# Reshaping a minibinder against a Rhodobacterales DUF4242 protein

Our starting design was an 82-residue minibinder, and it had no confident pose on its target, a DUF4242 domain-containing protein from Rhodobacterales.

The target's sequence: MKHWLAIHTYSNNETKREWQSPPESGPSTDEEFIRIGTFKNAKCLQQWMGTEDFFFCHWKAETEDDIYQALKELGSDMTLQTVVYESHRFVSAYKLTGEEIAYPPFKPLSE

The starting binder: GEEELLAKVREQAKLAEKNAKELGIDAKAEISVSDRIIRVKLVPAEPLSEKDRRLLTKIFEEFLRNRMREAKKAGYKIEISQ

The predicted pose of the binder on its target:
Amino acid sequence: MKHWLAIHTYSNNETKREWQSPPESGPSTDEEFIRIGTFKNAKCLQQWMGTEDFFFCHWKAETEDDIYQALKELGSDMTLQTVVYESHRFVSAYKLTGEEIAYPPFKPLSE
Amino acid sequence: GEEELLAKVREQAKLAEKNAKELGIDAKAEISVSDRIIRVKLVPAEPLSEKDRRLLTKIFEEFLRNRMREAKKAGYKIEISQ
């Protein structure tokens, strides 16, 4: 399975407010949030949300389409525009494995 | 109408069942409507721990969130229970 950085952009102010406010019901703890973000072919591993018009998620999946399918099943595609980027190197102080770090294939800078 | 709203609720409930099953919770949603209340009764295949019972409810709450909003606008209420 590969690692992906997902960039989620709110569709409007109302959806931003919904995402950035505690809901009346539904998942409320980090454990519940992560478990509900677990699908057969895609798993949300981390989320980074600040005050900007977007937030980031770290997904584990074989393909980007696996992530888009998970978001569609959640209904998140109705409130977010999402772009994903493959991340060839994953290093985290929270999960040290002793494995050698990976290197992405070289691509020249875009002009 | 009511028929279209029920179809959408059933669709999302099936997705919630699938998500729960991926997490080790085998359950089905029994859906009925009476007096503009759409009842989503969660029926696990086996008795659940208190933690899993709460998680199951929260899965359905999350998957049905958009439909709860849509139902309210149409004068309906969606109730999730076990």
């Amino acid at each position: 399975m590969k690692h992906w950085l997902a960039i989620h952009t709110y569709s409007n102010n109302e959806t931003k407010r919904e995402w950035q406010s505690p809901p009346e019901s539904g998942p409320s703890t980090d454990e519940e949030f992560i478990r509900i973000g677990t699908f057969k072919n895609a798993k949300c591993l981390q989320q980074w949300m600040g005050t900007e018009d977007f937030f980031f998620c770290h997904w584990k999946a074989e393909t980007e389409d696996d992530i888009y399918q998970a978001l569609k099943e959640l209904g998140s595609d109705m409130t977010l525009q999402t772009v994903v980027y493959e991340s060839h190197r994953f290093v985290s102080a929270y999960k040290l494995t002793g494995e050698e770090i990976a290197y992405p294939p070289f691509k020249p800078l875009s002009e | 109408g009511e028929e279209e709203l029920l179809a959408k609720v059933r669709e999302q409930a099936k997705l919630a069942e699938k998500n729960a099953k991926e997490l080790g919770i085998d359950a089905k949603a029994e859906i009925s409507v009476s007096d503009r209340i759409i009842r989503v009764k969660l029926v696990p295949a086996e008795p659940l721990s208190e933690k899993d019972r709460r998680l199951l409810t929260k899965i359905f709450e999350e998957f049905l969130r958009n439909r709860m909003r849509e139902a309210k606008k149409a004068g309906y209420k969606i109730e999730i229970s076990q």

Every structure and every effect on binding here was computed, and none was measured. Each mutant carried one swap, made on the best design so far, which we'll call the template.

## 1. Gln12Arg

On this prediction, Gln12Arg would leave binding about the same. The arginine, in the binder's first helix, hydrogen-bonded to the backbone of the target's Glu73 and Leu74, but that brought no clear advantage over the unsettled start. Gln12 stayed.

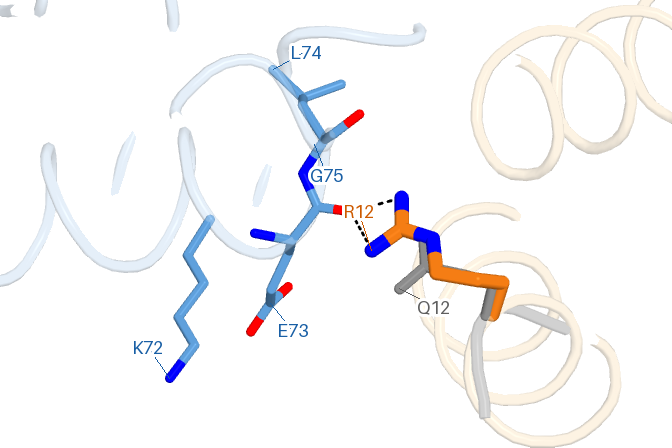
Gln12Arg near the target's Glu73 and Leu74, with the old side chain gray, the new one orange and target residues blue. Dashes in these pictures mark polar contacts in a single prediction; some don't hold up in repeat predictions, and the text doesn't count them.

## 2. Asn19His

We altered the binder by Asn19His, and its predicted grip tightened. Where the start had lacked a reliable pose, this first-helix histidine hydrogen-bonded to the backbone of the target's Ile36 and rested against Ile36 and Phe39. Its ring probably suited a spot needing both a polar atom and a flat surface. This mutant became the template.

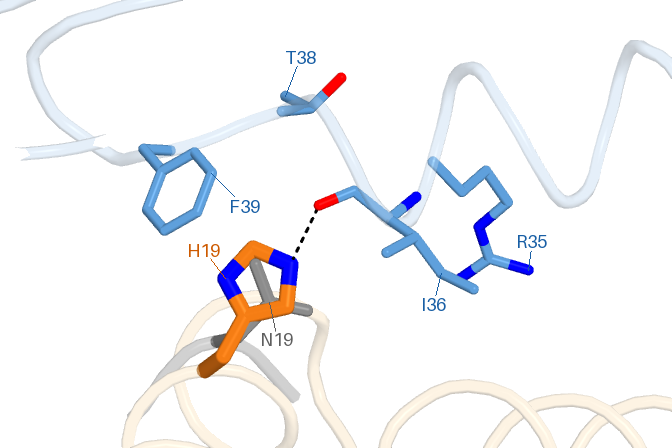
Asn19His with the target's Arg35, Ile36, Thr38 and Phe39.

## 3. Arg67Met

With Arg67Met, the binder was expected to bind about as avidly as the template. Arg67, in the second helix, had only grazed the target's Met78, and methionine made no lasting contact, so little seemed at stake. We kept arginine.

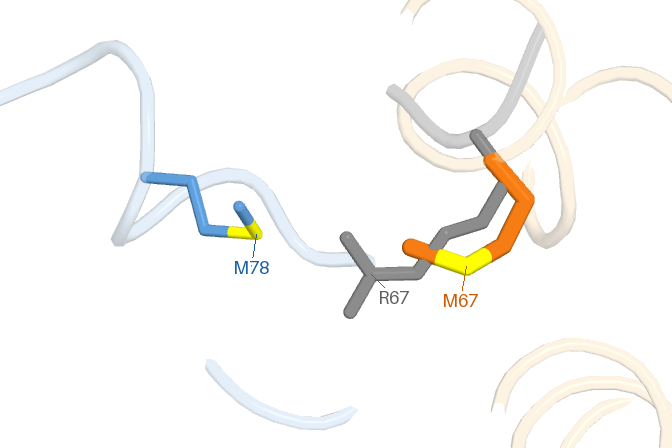
Arg67Met beside the target's Met78.

## 4. Lys18Gly

When we made Lys18Gly, predicted binding went down. The first-helix lysine had formed a salt bridge with the target's Glu73, which glycine could not replace. Glycine also tends to destabilize helices, so either effect may have mattered.

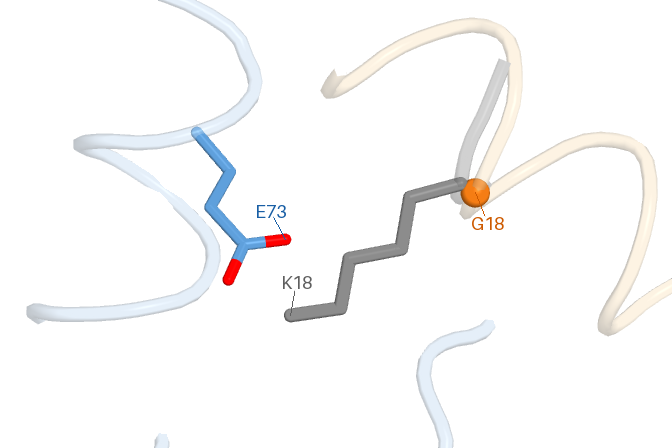
Lys18Gly beside the target's Glu73.

## 5. Arg69Lys

Arg69Lys made no real difference to computed binding. Both side chains formed a salt bridge from the second helix to the target's Glu18, suggesting that either positive group would serve. Arg69 remained.

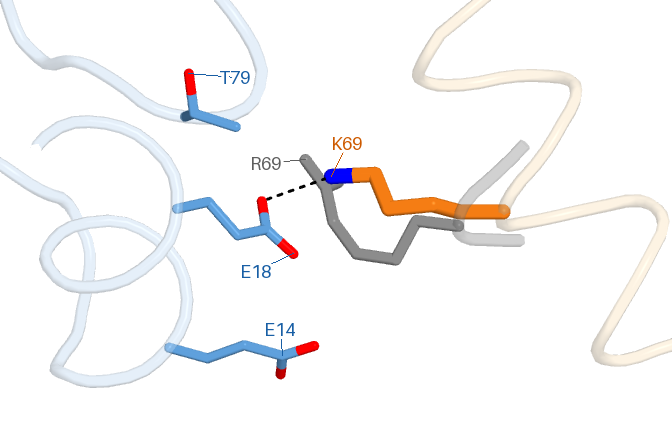
Arg69Lys with the target's Glu14, Glu18 and Thr79.

## 6. Lys73Arg

Swapping in Lys73Arg kept the modelled grip much as it was. The binder's Lys73, on the second helix, had hardly reached the target's Glu14. Arginine formed a salt bridge there, yet the new pairing earned it no place in the template.

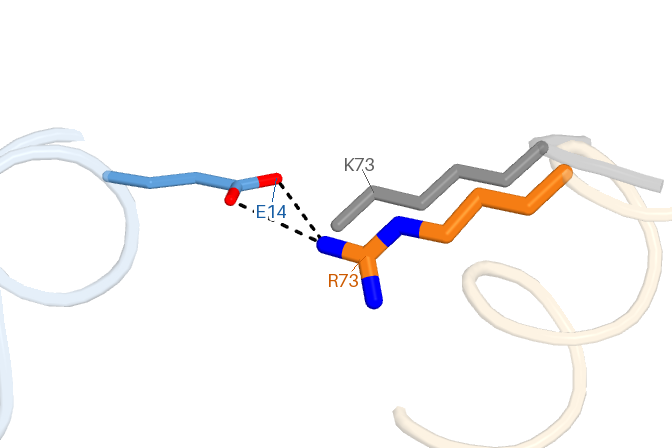
Lys73Arg beside the target's Glu14.

## 7. Arg67Ile

The Arg67Ile mutant was predicted to bind less avidly than the template. It lost the faint touch on the target's Met78, but so had methionine, without penalty. The contacts didn't explain this one; perhaps isoleucine, branched close to the backbone, fitted the helix less well.

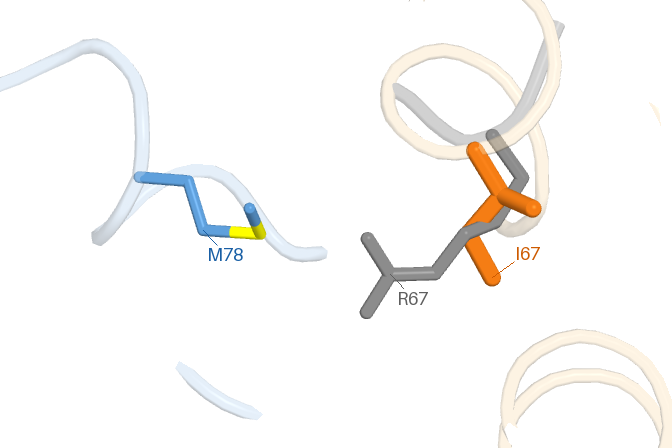
Arg67Ile beside the target's Met78.

## 8. Lys73Glu

With Lys73Glu, predicted binding stayed put. The lysine's marginal contact with the target's Glu14 disappeared, and the glutamate found no steady partner. Since even a charge reversal was tolerated, this position apparently contributed little. Lysine stayed.

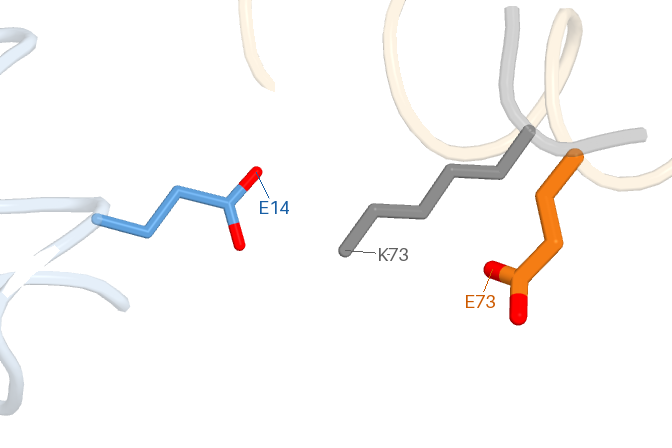
Lys73Glu beside the target's Glu14.

## 9. Phe63Lys

On this prediction, Phe63Lys would weaken binding. The second-helix phenylalanine had nestled against the target's Phe39, Glu73 and Leu74. Lysine kept only Glu73, adding a hydrogen bond to its backbone.

Elsewhere, the binder's Gln12 and Leu15 let go of that glutamate, and the binder's Glu22 came near its like charge. New contacts with the target's Arg35 and Glu32 evidently couldn't make up for losing the ring.

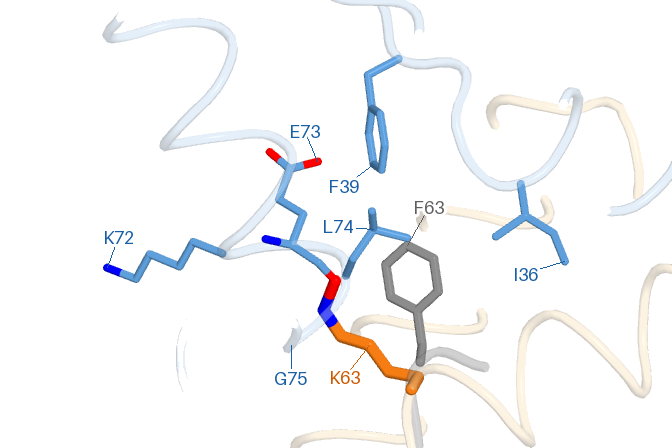
Phe63Lys with the target's Phe39, Glu73 and Leu74.

## 10. Phe63Val

We altered the same position by Phe63Val, and the predicted grip loosened. The model could no longer place the binder with confidence. Valine is hydrophobic but probably too small to span the target's Phe39 and Leu74, so we kept phenylalanine.

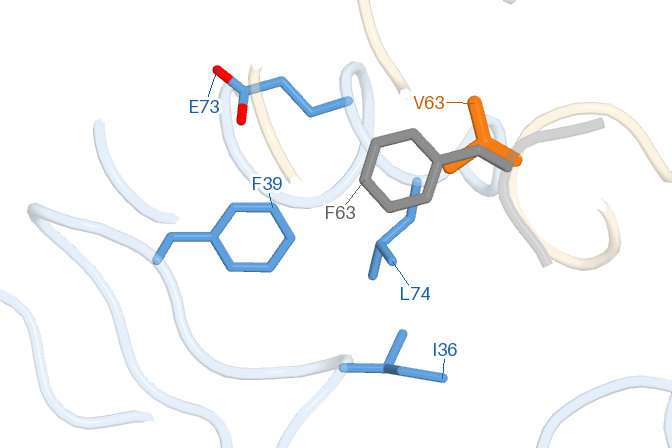
Phe63Val with the target's Ile36, Phe39, Glu73 and Leu74.

## 11. Arg54Phe

With Arg54Phe, the binder was expected to bind less avidly than the template. Arg54, on the second helix, had made a salt bridge with the target's Glu32. Phenylalanine merely leaned on that residue, presumably a poor trade for the charge pair.

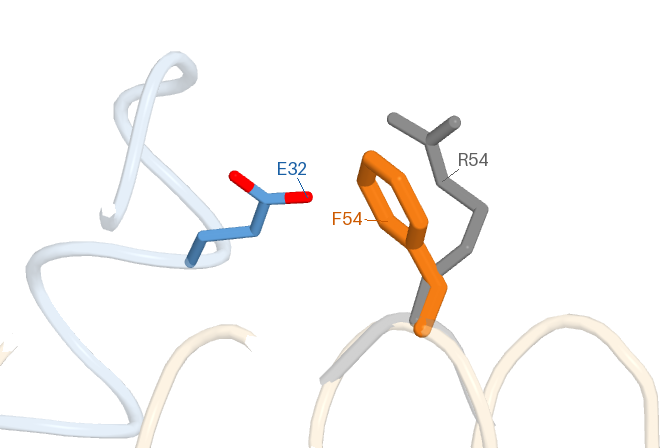
Arg54Phe beside the target's Glu32.

## 12. His19Lys

When we made His19Lys, computed binding fell. Lysine retained histidine's contacts with the target's Ile36 and Phe39, and even added a hydrogen bond to the backbone of Thr38. However, the binder's Gln12, Arg54 and Leu55 lost contacts with the target's Glu73, Glu32 and Arg35, respectively. The rigid ring may have seated the whole binder better.

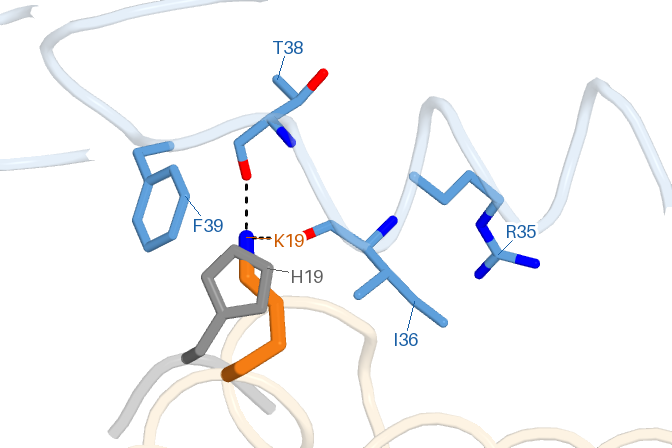
His19Lys with the target's Ile36, Thr38 and Phe39.

## 13. Glu22Asn

Glu22Asn left predicted binding about where it was. The first-helix glutamate had skimmed the target's Phe39 and Lys40, while asparagine settled against Lys40. The binder's His19 and Leu23 gained contacts, but its Leu55 left the target's Ile36, and these shifts may have cancelled. Glu22 stayed.

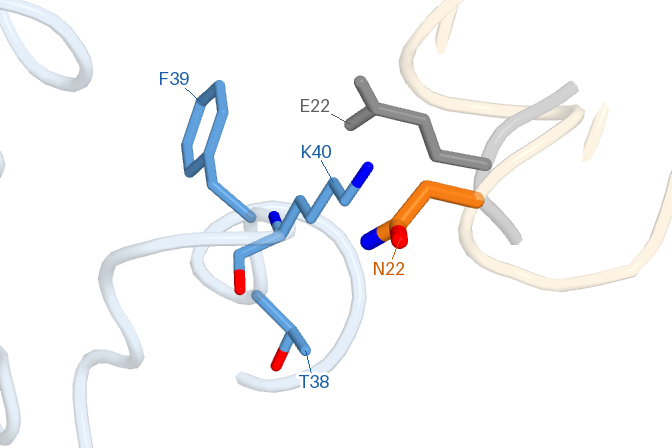
Glu22Asn with the target's Thr38, Phe39 and Lys40.

## 14. Leu15Lys

Swapping in Leu15Lys loosened the modelled grip. The first-helix leucine had lain against the target's Glu73, whereas lysine only brushed Lys72 and Glu73. No salt bridge formed, so the swap seemed to give up packing for nothing.

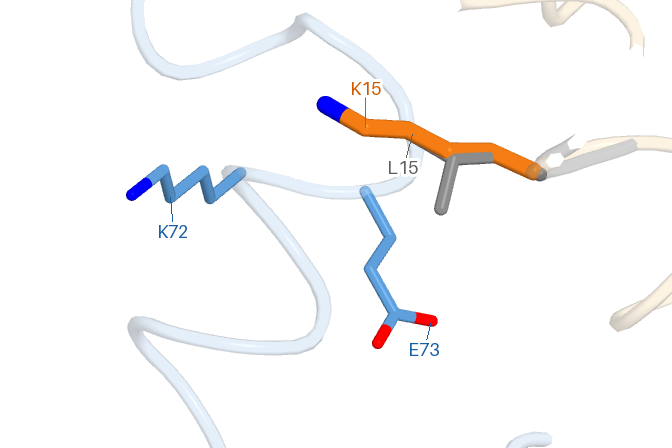
Leu15Lys with the target's Lys72 and Glu73.

## 15. Leu23Gln

The Leu23Gln mutant was predicted to bind more avidly than the template. Leucine, in the first helix, had scarcely met the target's Arg35 and Thr38. Glutamine lay along Arg35, hydrogen-bonded to it through both side chain and backbone, and also bonded to the backbone of Thr38. An amide can donate and accept hydrogen bonds, which likely suited this polar patch.

The binder's His19 gained a bond to the backbone of Arg35, though its Leu55 and Ile59 eased off the target's Ile36. This became the template.

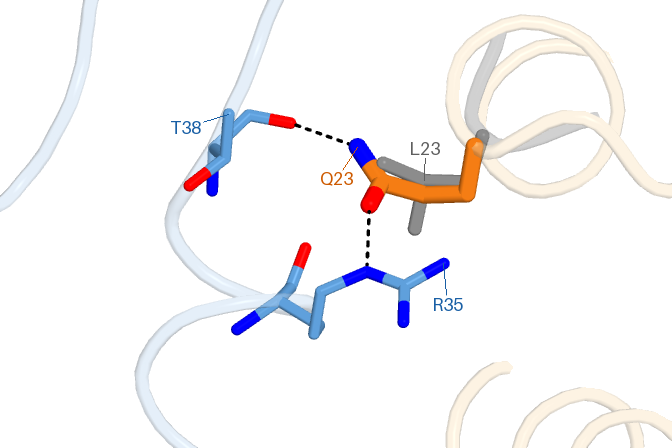
Leu23Gln with the target's Arg35 and Thr38.

## 16. Ile59Leu

With Ile59Leu, predicted binding went down. The second-helix leucine pressed on the target's Ile36, which isoleucine now only grazed, and the binder's Asp52 and Leu55 gained contacts too. But His19 and Gln23 each lost a hydrogen bond to the target's Arg35, and those bonds were apparently worth more.

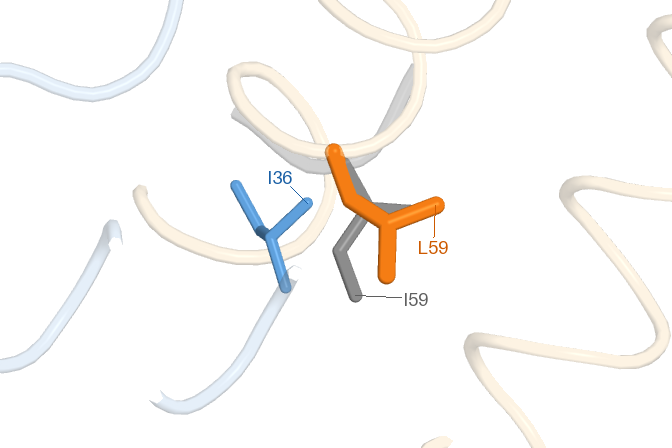
Ile59Leu beside the target's Ile36.

## 17. Lys58Glu

On this prediction, Lys58Glu would make binding no different. The second-helix lysine had touched the target's Gly26 and Glu32 and hydrogen-bonded to the backbone of Gly26. Glutamate bonded to Ser28 instead, but sat near the like charge of Glu32. New contacts from the binder's Asp52, Arg54 and Arg69 may have offset that repulsion. The template was unchanged.

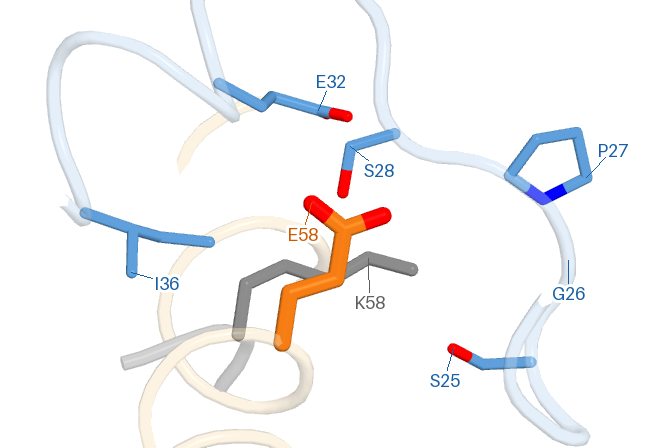
Lys58Glu with the target's Gly26, Ser28 and Glu32.

## 18. Lys58Phe

We altered the binder by Lys58Phe, and its predicted grip tightened. Lysine's hydrogen bond was gone, but the ring spread across the target's loop residues Pro23, Ser25, Gly26, Pro27 and Ser28, as well as Glu32. Proline and glycine offer surfaces an aromatic ring can lie against, which probably mattered more than charge.

The binder's Glu61 also engaged the loop at Pro23 and Ser25, and its Arg69 reached the target's Glu14. We kept this swap.

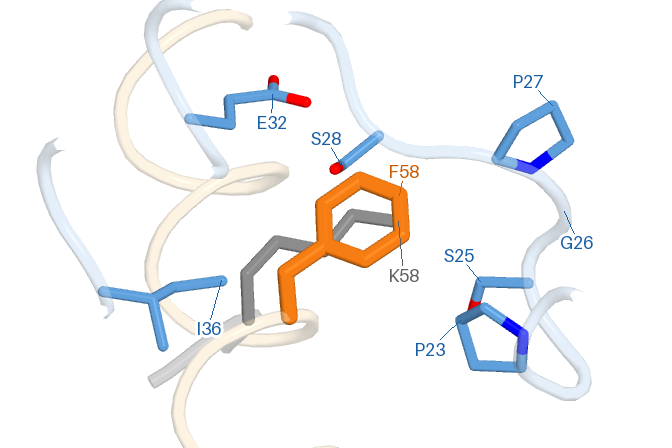
Lys58Phe with the target's Pro23, Ser25, Gly26, Pro27, Ser28 and Glu32.

## What this target wants

The best design carried Asn19His + Leu23Gln + Lys58Phe. It had a confidently modelled interface and was predicted to bind far better than the start.

Its sequence: GEEELLAKVREQAKLAEKHAKEQGIDAKAEISVSDRIIRVKLVPAEPLSEKDRRLLTFIFEEFLRNRMREAKKAGYKIEISQ

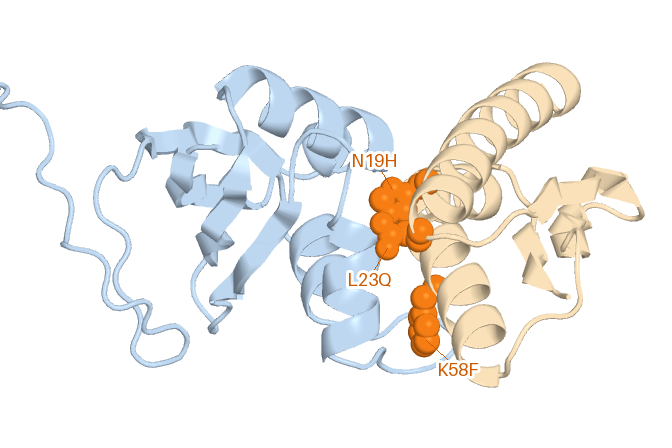
The final complex, with the target pale blue, the binder pale orange and the side chains that differ from the start as orange spheres.

From the binder's first helix, the predictions favored histidine at 19 and glutamine at 23, hydrogen-bonding to the target's stretch from Arg35 to Thr38. They also favored keeping Leu15 and Lys18, which had met the target's Glu73 when tested.

From the second helix, they favored two aromatic rings: Phe58 on the target's proline-containing loop, and Phe63 against its Phe39 and Leu74. Positive side chains suited the target's glutamates, with Arg54 pairing with Glu32, and arginine or lysine at 69 with Glu18. The binder's Lys51 paired with Glu31, though it was never varied. Binder positions 22 and 73 tolerated the swaps tried.

The predictions argued against a small or charged residue at binder position 63, lysine at 15 or 19, glycine at 18, isoleucine at 67, and giving up the salt bridge at 54. They also disfavored leucine at 59, where closer packing came with lost hydrogen bonds to the target's Arg35.